The starting design is a 69-residue minibinder in which a loop links the first helix to the second. Its target is a gamma-butyrobetaine hydroxylase-like N-terminal domain-containing protein from unclassified Acidobacteriota, possibly a single domain of that protein. At the outset, the modelling finds no convincing way to seat the binder on it.

Target sequence: MPDPRTEPVSVKVLLTTGEGVVIEWRDAHQSRYTFPYLREQCPCATCRERRAQGQSVVASRVRGDLPMYQEPARALRAEPVGHYAVHFDFSDGHGTGIYSFEYFRRICPCEECKAARKAQEE

Starting binder sequence: SSRVERLVRRLIAIFAIFLGADFPTDLEEWVERESFREARENGFSDEEAREVARRVKERFRELKREKAS

Predicted complex (target, then binder):
């Protein structure tokens, strides 16, 4: 049987306002994600490797030695992938991440989901 | 046929999860393409897959209008 915790019943991708993504799940949980957070959590191989090495997944902008202001990431485009995932093109040019609904649930930033992940690590 | 109708119903239920989505311009076209692909992957003929895609796209449009009202 499908896991109701990772089965979406509604997916709102709020590109026009830049508010992010809201998913309602079959288990009645609601998850809210900002686009900067989704960019930080991109599941592609390059971003996973960078996070494993403690590196930022967003390239630093510099001019010579001077750090440049970096605007928070936004999704410029989004497209469903089958009925199991969403793909985003981000404002920093990054567009290689495919976020499955299982992955969305795994990275849900709410306190309940964070606590559940922490308990499972032990 | 009834197997076309069953797939159409299934795909509508699946894609309904995106009715509230603010995708920029082509969600209805994406629904059409994905319905065609799903039908072909399930062994439907090209003609049947086009019919599935057409019916799912039309129903998706209707549901979007109903939700917007």
């Amino acid at each position: 049987m499908p896991d109701p915790r990772t089965e979406p019943v509604s997916v709102k991708v709020l590109l026009t306002t830049g508010e992010g993504v809201v998913i309602e799940w079959r288990d009645a949980h609601q998850s809210r994600y900002t686009f900067p957070y989704l960019r930080e959590q991109c599941p592609c191989a390059t971003c996973r490797e960078r996070r494993a090495q403690g590196q930022s997944v967003v390239a630093s902008r510099v001019r010579g030695d001077l750090p440049m202001y970096q605007e928070p990431a936004r999704a410029l485009r989004a497209e469903p992938v089958g009925h199991y995932a969403v793909h985003f093109d981000f404002s920093d040019g990054h567009g290689t991440g495919i976020y499955s609904f299982e992955y969305f649930r795994r990275i849900c930033p709410c306190e309940e989901c964070k606590a559940a992940r922490k308990a499972q690590e032990e | 046929s009834s197997r076309v109708e069953r797939l159409v119903r299934r795909l509508i239920a699946i894609f309904a999860i995106f009715l509230g989505a603010d995708f920029p311009t082509d969600l209805e076209e994406w629904v059409e393409r994905e319905s065609f692909r799903e039908a072909r992957e399930n062994g439907f003929s090209d003609e049947e897959a086009r019919e599935v895609a057409r019916r799912v796209k039309e129903r998706f449009r209707e549901l979007k209008r109903e939700k917007a009202s």

However believable they look, all the structures and binding effects described here are computed, and none has been measured. Each variant is built on the best design so far, called the working design, and is compared with it.

The first variant combines R33→L and E34→R in the binder's second helix, and the pair is predicted to diminish binding. One replacement trades a positive charge for a hydrophobic side chain, while the other turns a negative charge positive. The binder lacks a reliable placement both before and after, so contacts cannot explain the result or divide it between the two. The starting sequence remains the working design.

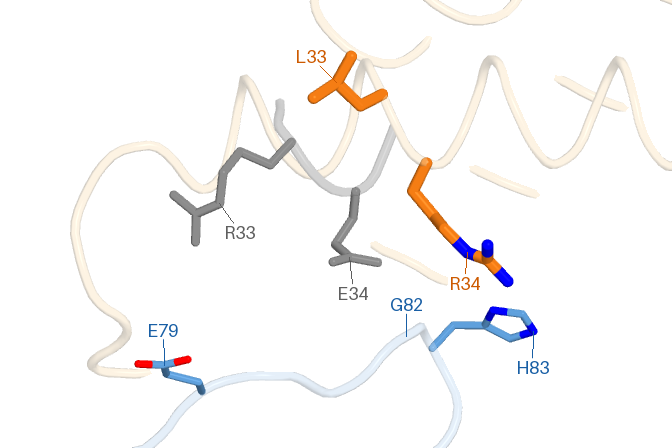
R33→L and E34→R near target E79, G82 and H83, with old side chains in gray, new ones in orange and target residues in blue. In every panel, a dashed line is a polar contact in that particular model; some don't hold up in repeat predictions, and the text doesn't count them.

I14→G, in the binder's first helix, leaves predicted binding about the same. Glycine removes a hydrophobic side chain and generally makes a helix less stable. With the binder still unsettled on the target, however, the result says little about what this position could offer in a formed interface. I14 stays.

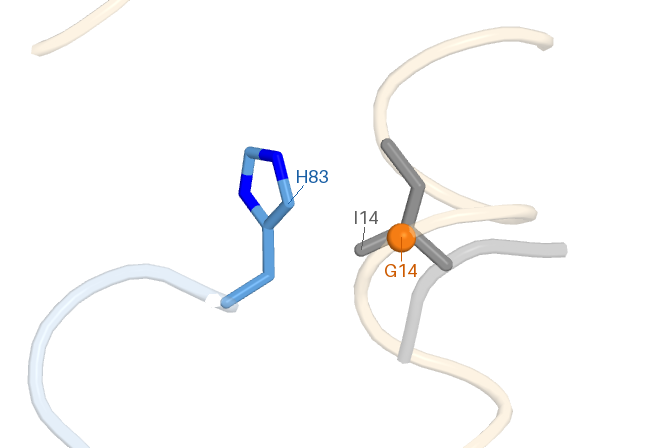
I14→G on the binder, shown with target H83.

Further along that helix, F18→I is predicted to diminish binding. The position stays hydrophobic, but a flat aromatic ring gives way to a shorter, branched side chain. Neither version docks convincingly, so a need for the ring's reach or shape is only a guess. The replacement is dropped.

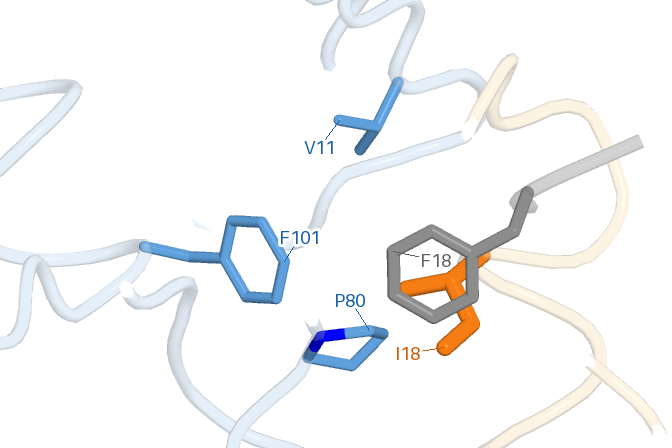
F18→I beside target V11, P80 and F101.

T25→I, in the binder's loop, is predicted to boost binding. The complex now has a credible arrangement, with I25 resting against target P80. Isoleucine keeps threonine's branched shape but has no hydroxyl, which plausibly suits the nonpolar ring of a proline. This variant becomes the working design.

The rest of the interface can now be read too. Binder F23 lies among target V13, A78, E79, P80 and V86, and its backbone forms a hydrogen bond with that of A78. Binder I14 meets target H83, while binder E34 just grazes target G82.

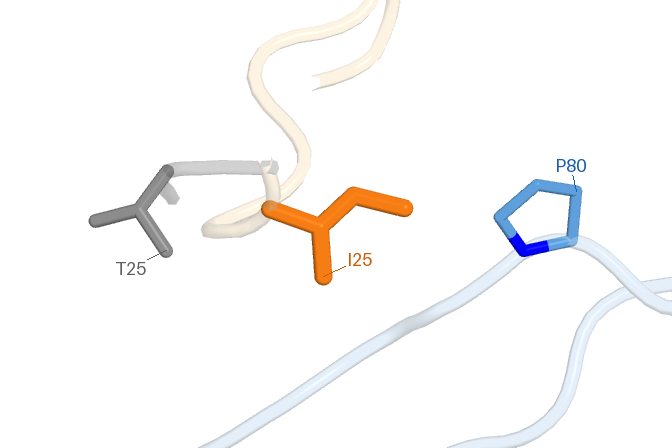
T25→I next to target P80.

Predicted binding diminishes with E34→D in the second helix. The glutamate made only a marginal contact with target G82, yet with aspartate the binder no longer holds a dependable position. The charge is unchanged and the side chain is just one carbon shorter, so the old contact hardly accounts for this. The working design keeps E34.

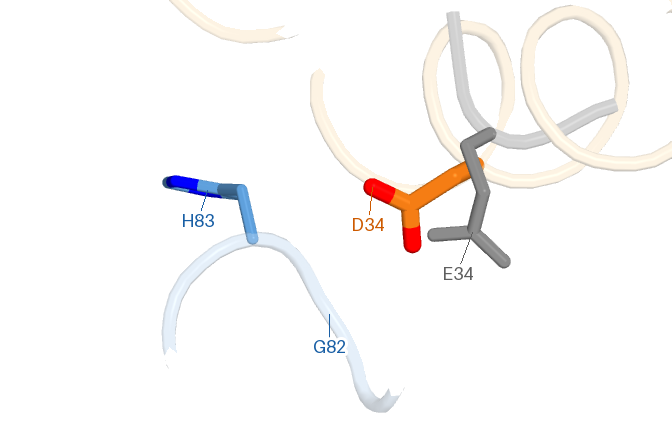
E34→D close to target G82 and H83.

The next variant pairs F23→W in the loop with E34→V in the second helix, and it is predicted to diminish binding. The placement becomes uncertain, leaving no clear counterpart to the packing of F23 or its backbone bond to target A78. Tryptophan may be too bulky for the space around target V13 and V86. Valine, though, removes a charge and is a poorer helix former than glutamate, so either replacement could be responsible. Neither is kept.

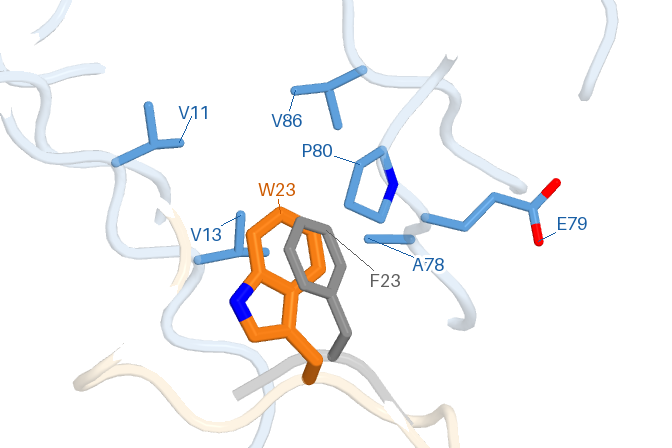
F23→W with target V11, V13, A78, E79, P80 and V86.

With I14→P, the prediction is for diminished binding. I14 had been leaning on target H83, and the proline variant has no well-defined binding position. Proline cannot donate the backbone hydrogen bond that a helix needs and tends to kink it. Since glycine was tolerated here, albeit in the undocked starting design, a distorted helix is a likelier cause than the loss of isoleucine alone. I14 is retained.

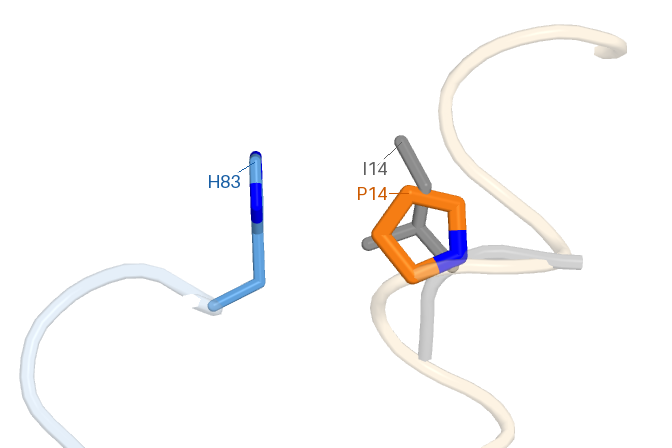
I14→P opposite target H83.

P24→G, in the loop, is predicted to boost binding. The proline sat against target L15, which glycine only brushes, and binder D22 gives up a hydrogen bond to the backbone of L15. In exchange, the second helix makes new contacts, with binder L27 against target P80 and binder W30 against target E79. A reasonable reading is that replacing a rigid residue with a flexible one lets the loop and helix settle more closely, and that this outweighs the local losses. G24 joins I25 in the working design.

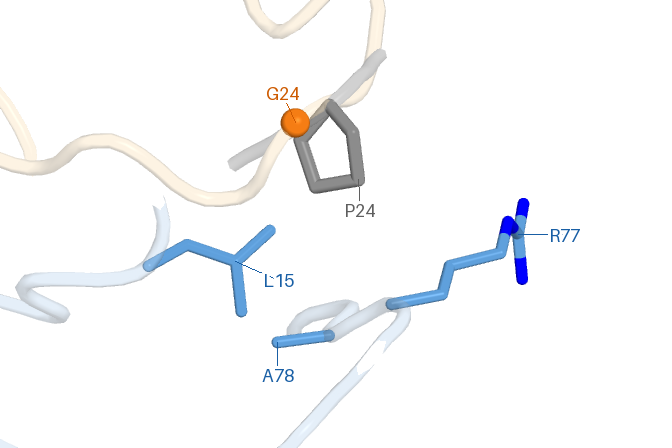
P24→G alongside target L15, R77 and A78.

At the neighbouring loop position, F23→M brings a predicted boost in binding. Methionine keeps the packing against target V13, A78 and P80 and the backbone hydrogen bond with A78, but gives up the ring's contacts with E79 and V86. Meanwhile, binder D22 gains a backbone-to-backbone hydrogen bond with target L15. A slimmer, more pliable hydrophobic side chain may let the loop lie better along the target's backbone, even though it touches less of the surface itself. M23 is carried forward.

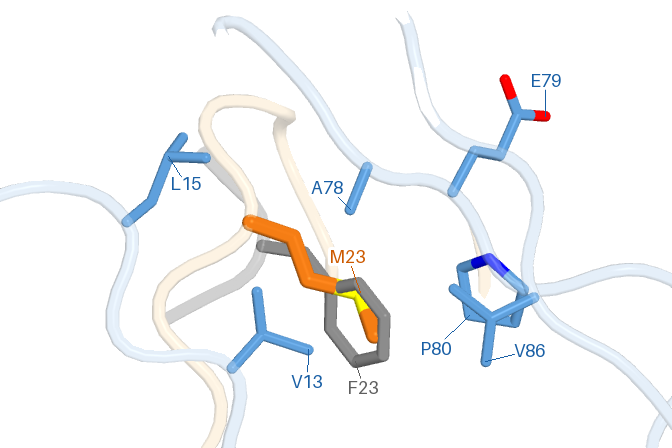
F23→M among target V13, L15, A78, E79, P80 and V86.

F18→Y in the first helix and E34→D in the second are together predicted to boost binding. Tyrosine stays against target V11 and P80, as phenylalanine did, but no longer touches target F101. Where E34 skimmed target G82, D34 forms a hydrogen bond with target H83, whose imidazole ring is a natural partner for a carboxylate. Binder W30 loses its packing on G82 and gains a hydrogen bond to target E79, and binder M23 now reaches E79 as well.

This variant alone cannot apportion the credit. E34→D by itself was unfavourable in an earlier working design, so its effect may depend on the reshaped loop or on the tyrosine. Both replacements enter the working design.

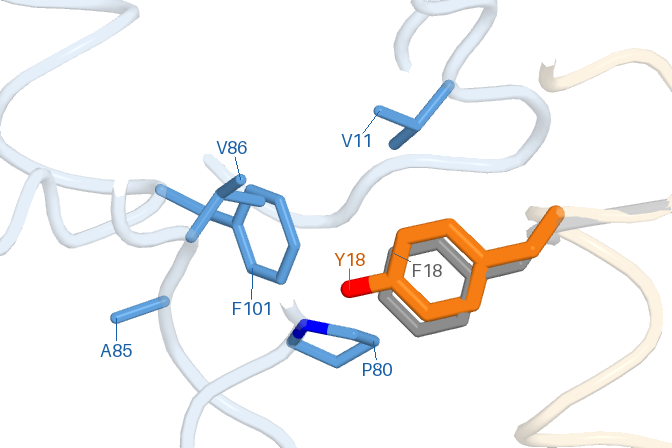
F18→Y with target V11, P80, A85, V86 and F101.

Back in the loop, M23→I is predicted to diminish binding sharply. Isoleucine still touches target V13 and A78 and keeps the backbone hydrogen bond with A78, but it misses E79 and P80. Binder I25 also loses a contact it had been making with target R77. The two side chains are similar in size and both hydrophobic, which points to shape as the cause. Isoleucine branches right beside the backbone and probably lacks the reach of methionine or the earlier phenylalanine, both of which extended to P80. M23 stays.

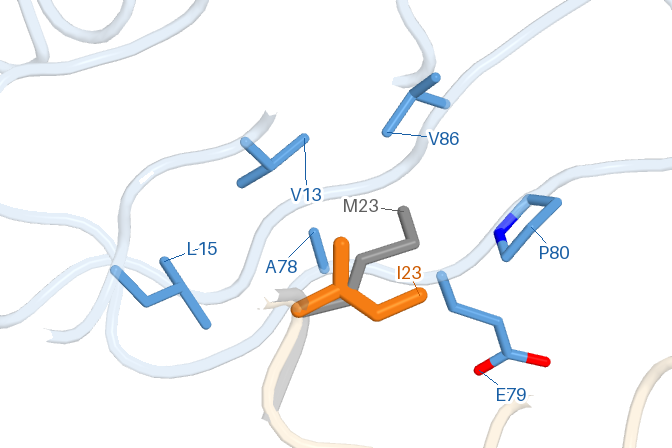
M23→I in the vicinity of target V13, L15, A78, E79, P80 and V86.

Y18→F restores the original residue in the first helix while leaving D34 in place, and binding is predicted to diminish. Phenylalanine keeps the contacts with target V11 and P80 and regains target F101, while binder F15 picks up target H83. These added contacts do not explain the decline, and the tyrosine hydroxyl has no evident hydrogen-bond partner on the target. The comparison does isolate position 18, showing that tyrosine is preferred in this setting, but it leaves the contribution of D34 unresolved. The working design keeps Y18.

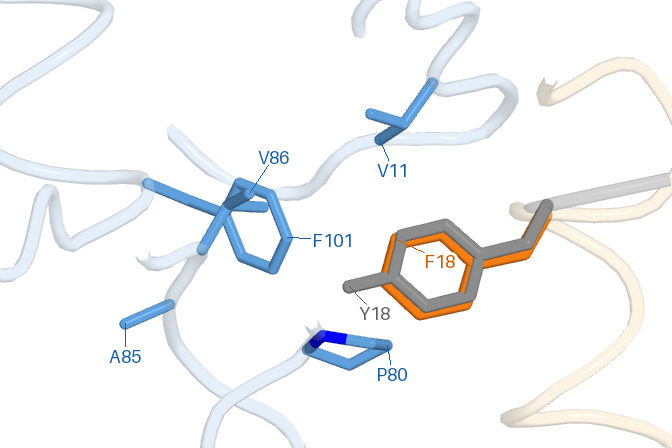
Y18→F, shown with target V11, P80, A85, V86 and F101.

N42→R, in the second helix, makes no appreciable difference to predicted binding. Neither asparagine nor arginine has a lasting contact with the target, so the extra length and positive charge apparently find nothing to act on. The replacement is not adopted.

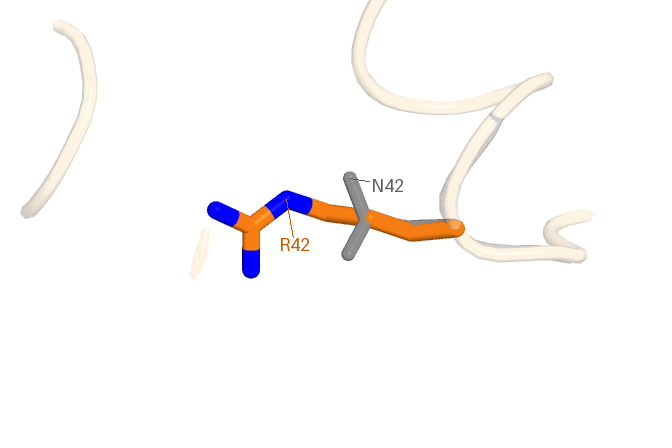
N42→R on the binder, with no target residue near enough to be drawn.

Combining Y18→R in the first helix with G24→W in the loop is predicted to diminish binding severely. Y18 had rested on target V11 and P80, and G24 had lightly touched target L15 and R77, but the variant cannot be placed with any confidence. Arginine would bring a charge to a nonpolar patch, while tryptophan would add bulk and restrict the backbone where glycine had helped. Either could be damaging, and their effects cannot be separated. Both are discarded.

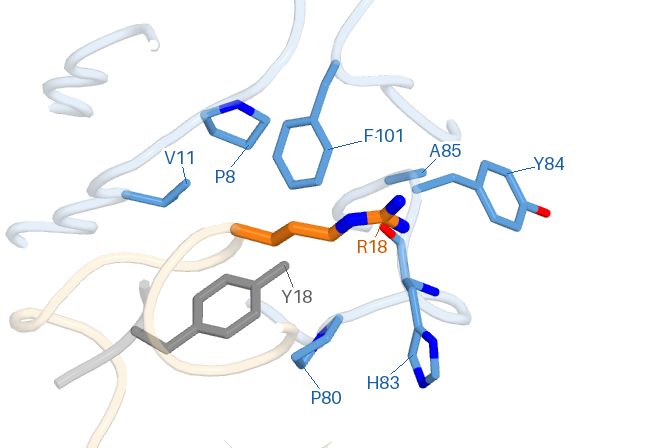
Y18→R, with the variant laid onto the earlier design's pose, near target P8, V11, P80, H83, Y84, A85 and F101.

For E38→I, in the second helix, the predicted effect is diminished binding. Both side chains lie against target H83, although binder M23 loses its contact with target E79 in the variant. Glutamate may offer a better electrostatic match to the histidine, or may simply support the helix better than a branched residue does. The contacts do not settle the question, and E38 remains.

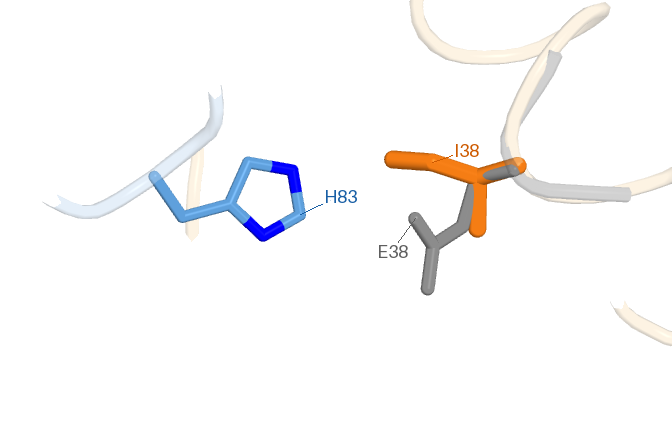
E38→I against target H83.

R9→E in the first helix, made together with N42→R in the second, leaves predicted binding essentially unchanged. Neither position engages the target steadily, before or after. Since N42→R was neutral alone, the charge reversal at position 9 also appears to matter little. The working design stays as it is.

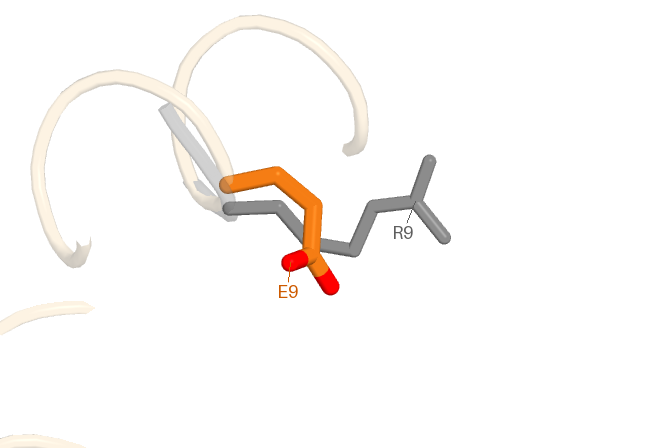
R9→E on the binder, with no target residue lying close enough to show.

The best design overall carries F18→Y, F23→M, P24→G, T25→I and E34→D. It is predicted to bind far better than the starting design, and its interface is modelled with confidence.

Final binder sequence: SSRVERLVRRLIAIFAIYLGADMGIDLEEWVERDSFREARENGFSDEEAREVARRVKERFRELKREKAS

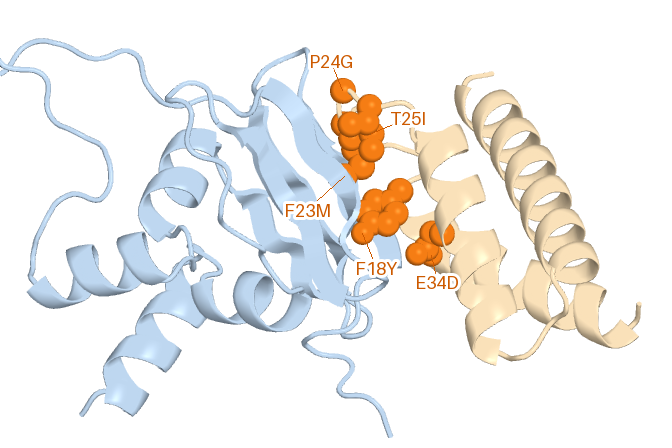
The whole final complex, with the target in pale blue, the binder in pale orange and the side chains that differ from the start as orange spheres.

Against this target, the predictions favor a binder that covers the nonpolar surface around target V11, V13, A78 and P80 and forms hydrogen bonds to the nearby backbone. In the first helix, binder position 18 does best with an aromatic ring against V11 and P80, with tyrosine ahead of phenylalanine. Binder I17 packs on target P8, V9, V11 and F101 and pairs its backbone with V11, though it was never varied.

In the binder's loop, the predictions favor a long, unbranched hydrophobic side chain at 23, glycine at 24, and isoleucine at 25, which ends up against target R77 and E79. Binder D22, also unvaried, secures this stretch through backbone hydrogen bonds with target V13 and L15 and further hydrogen bonds to T16.

From the second helix, binder L27 and W30 cover target P80, and W30 forms hydrogen bonds with the E79 side chain and the P80 backbone. Target H83 is met by binder I14 and by the acidic D34 and E38, although aspartate at 34 is supported only in the company of the other retained replacements.

The predictions argue against proline at binder position 14, against isoleucine at 18, 23 or 38, and against arginine at 18 combined with tryptophan at 24. The pairs R33→L with E34→R and F23→W with E34→V are also disfavored. Positions 9 and 42 lie outside the modelled interface, and the charge changes tried there offer no predicted gain.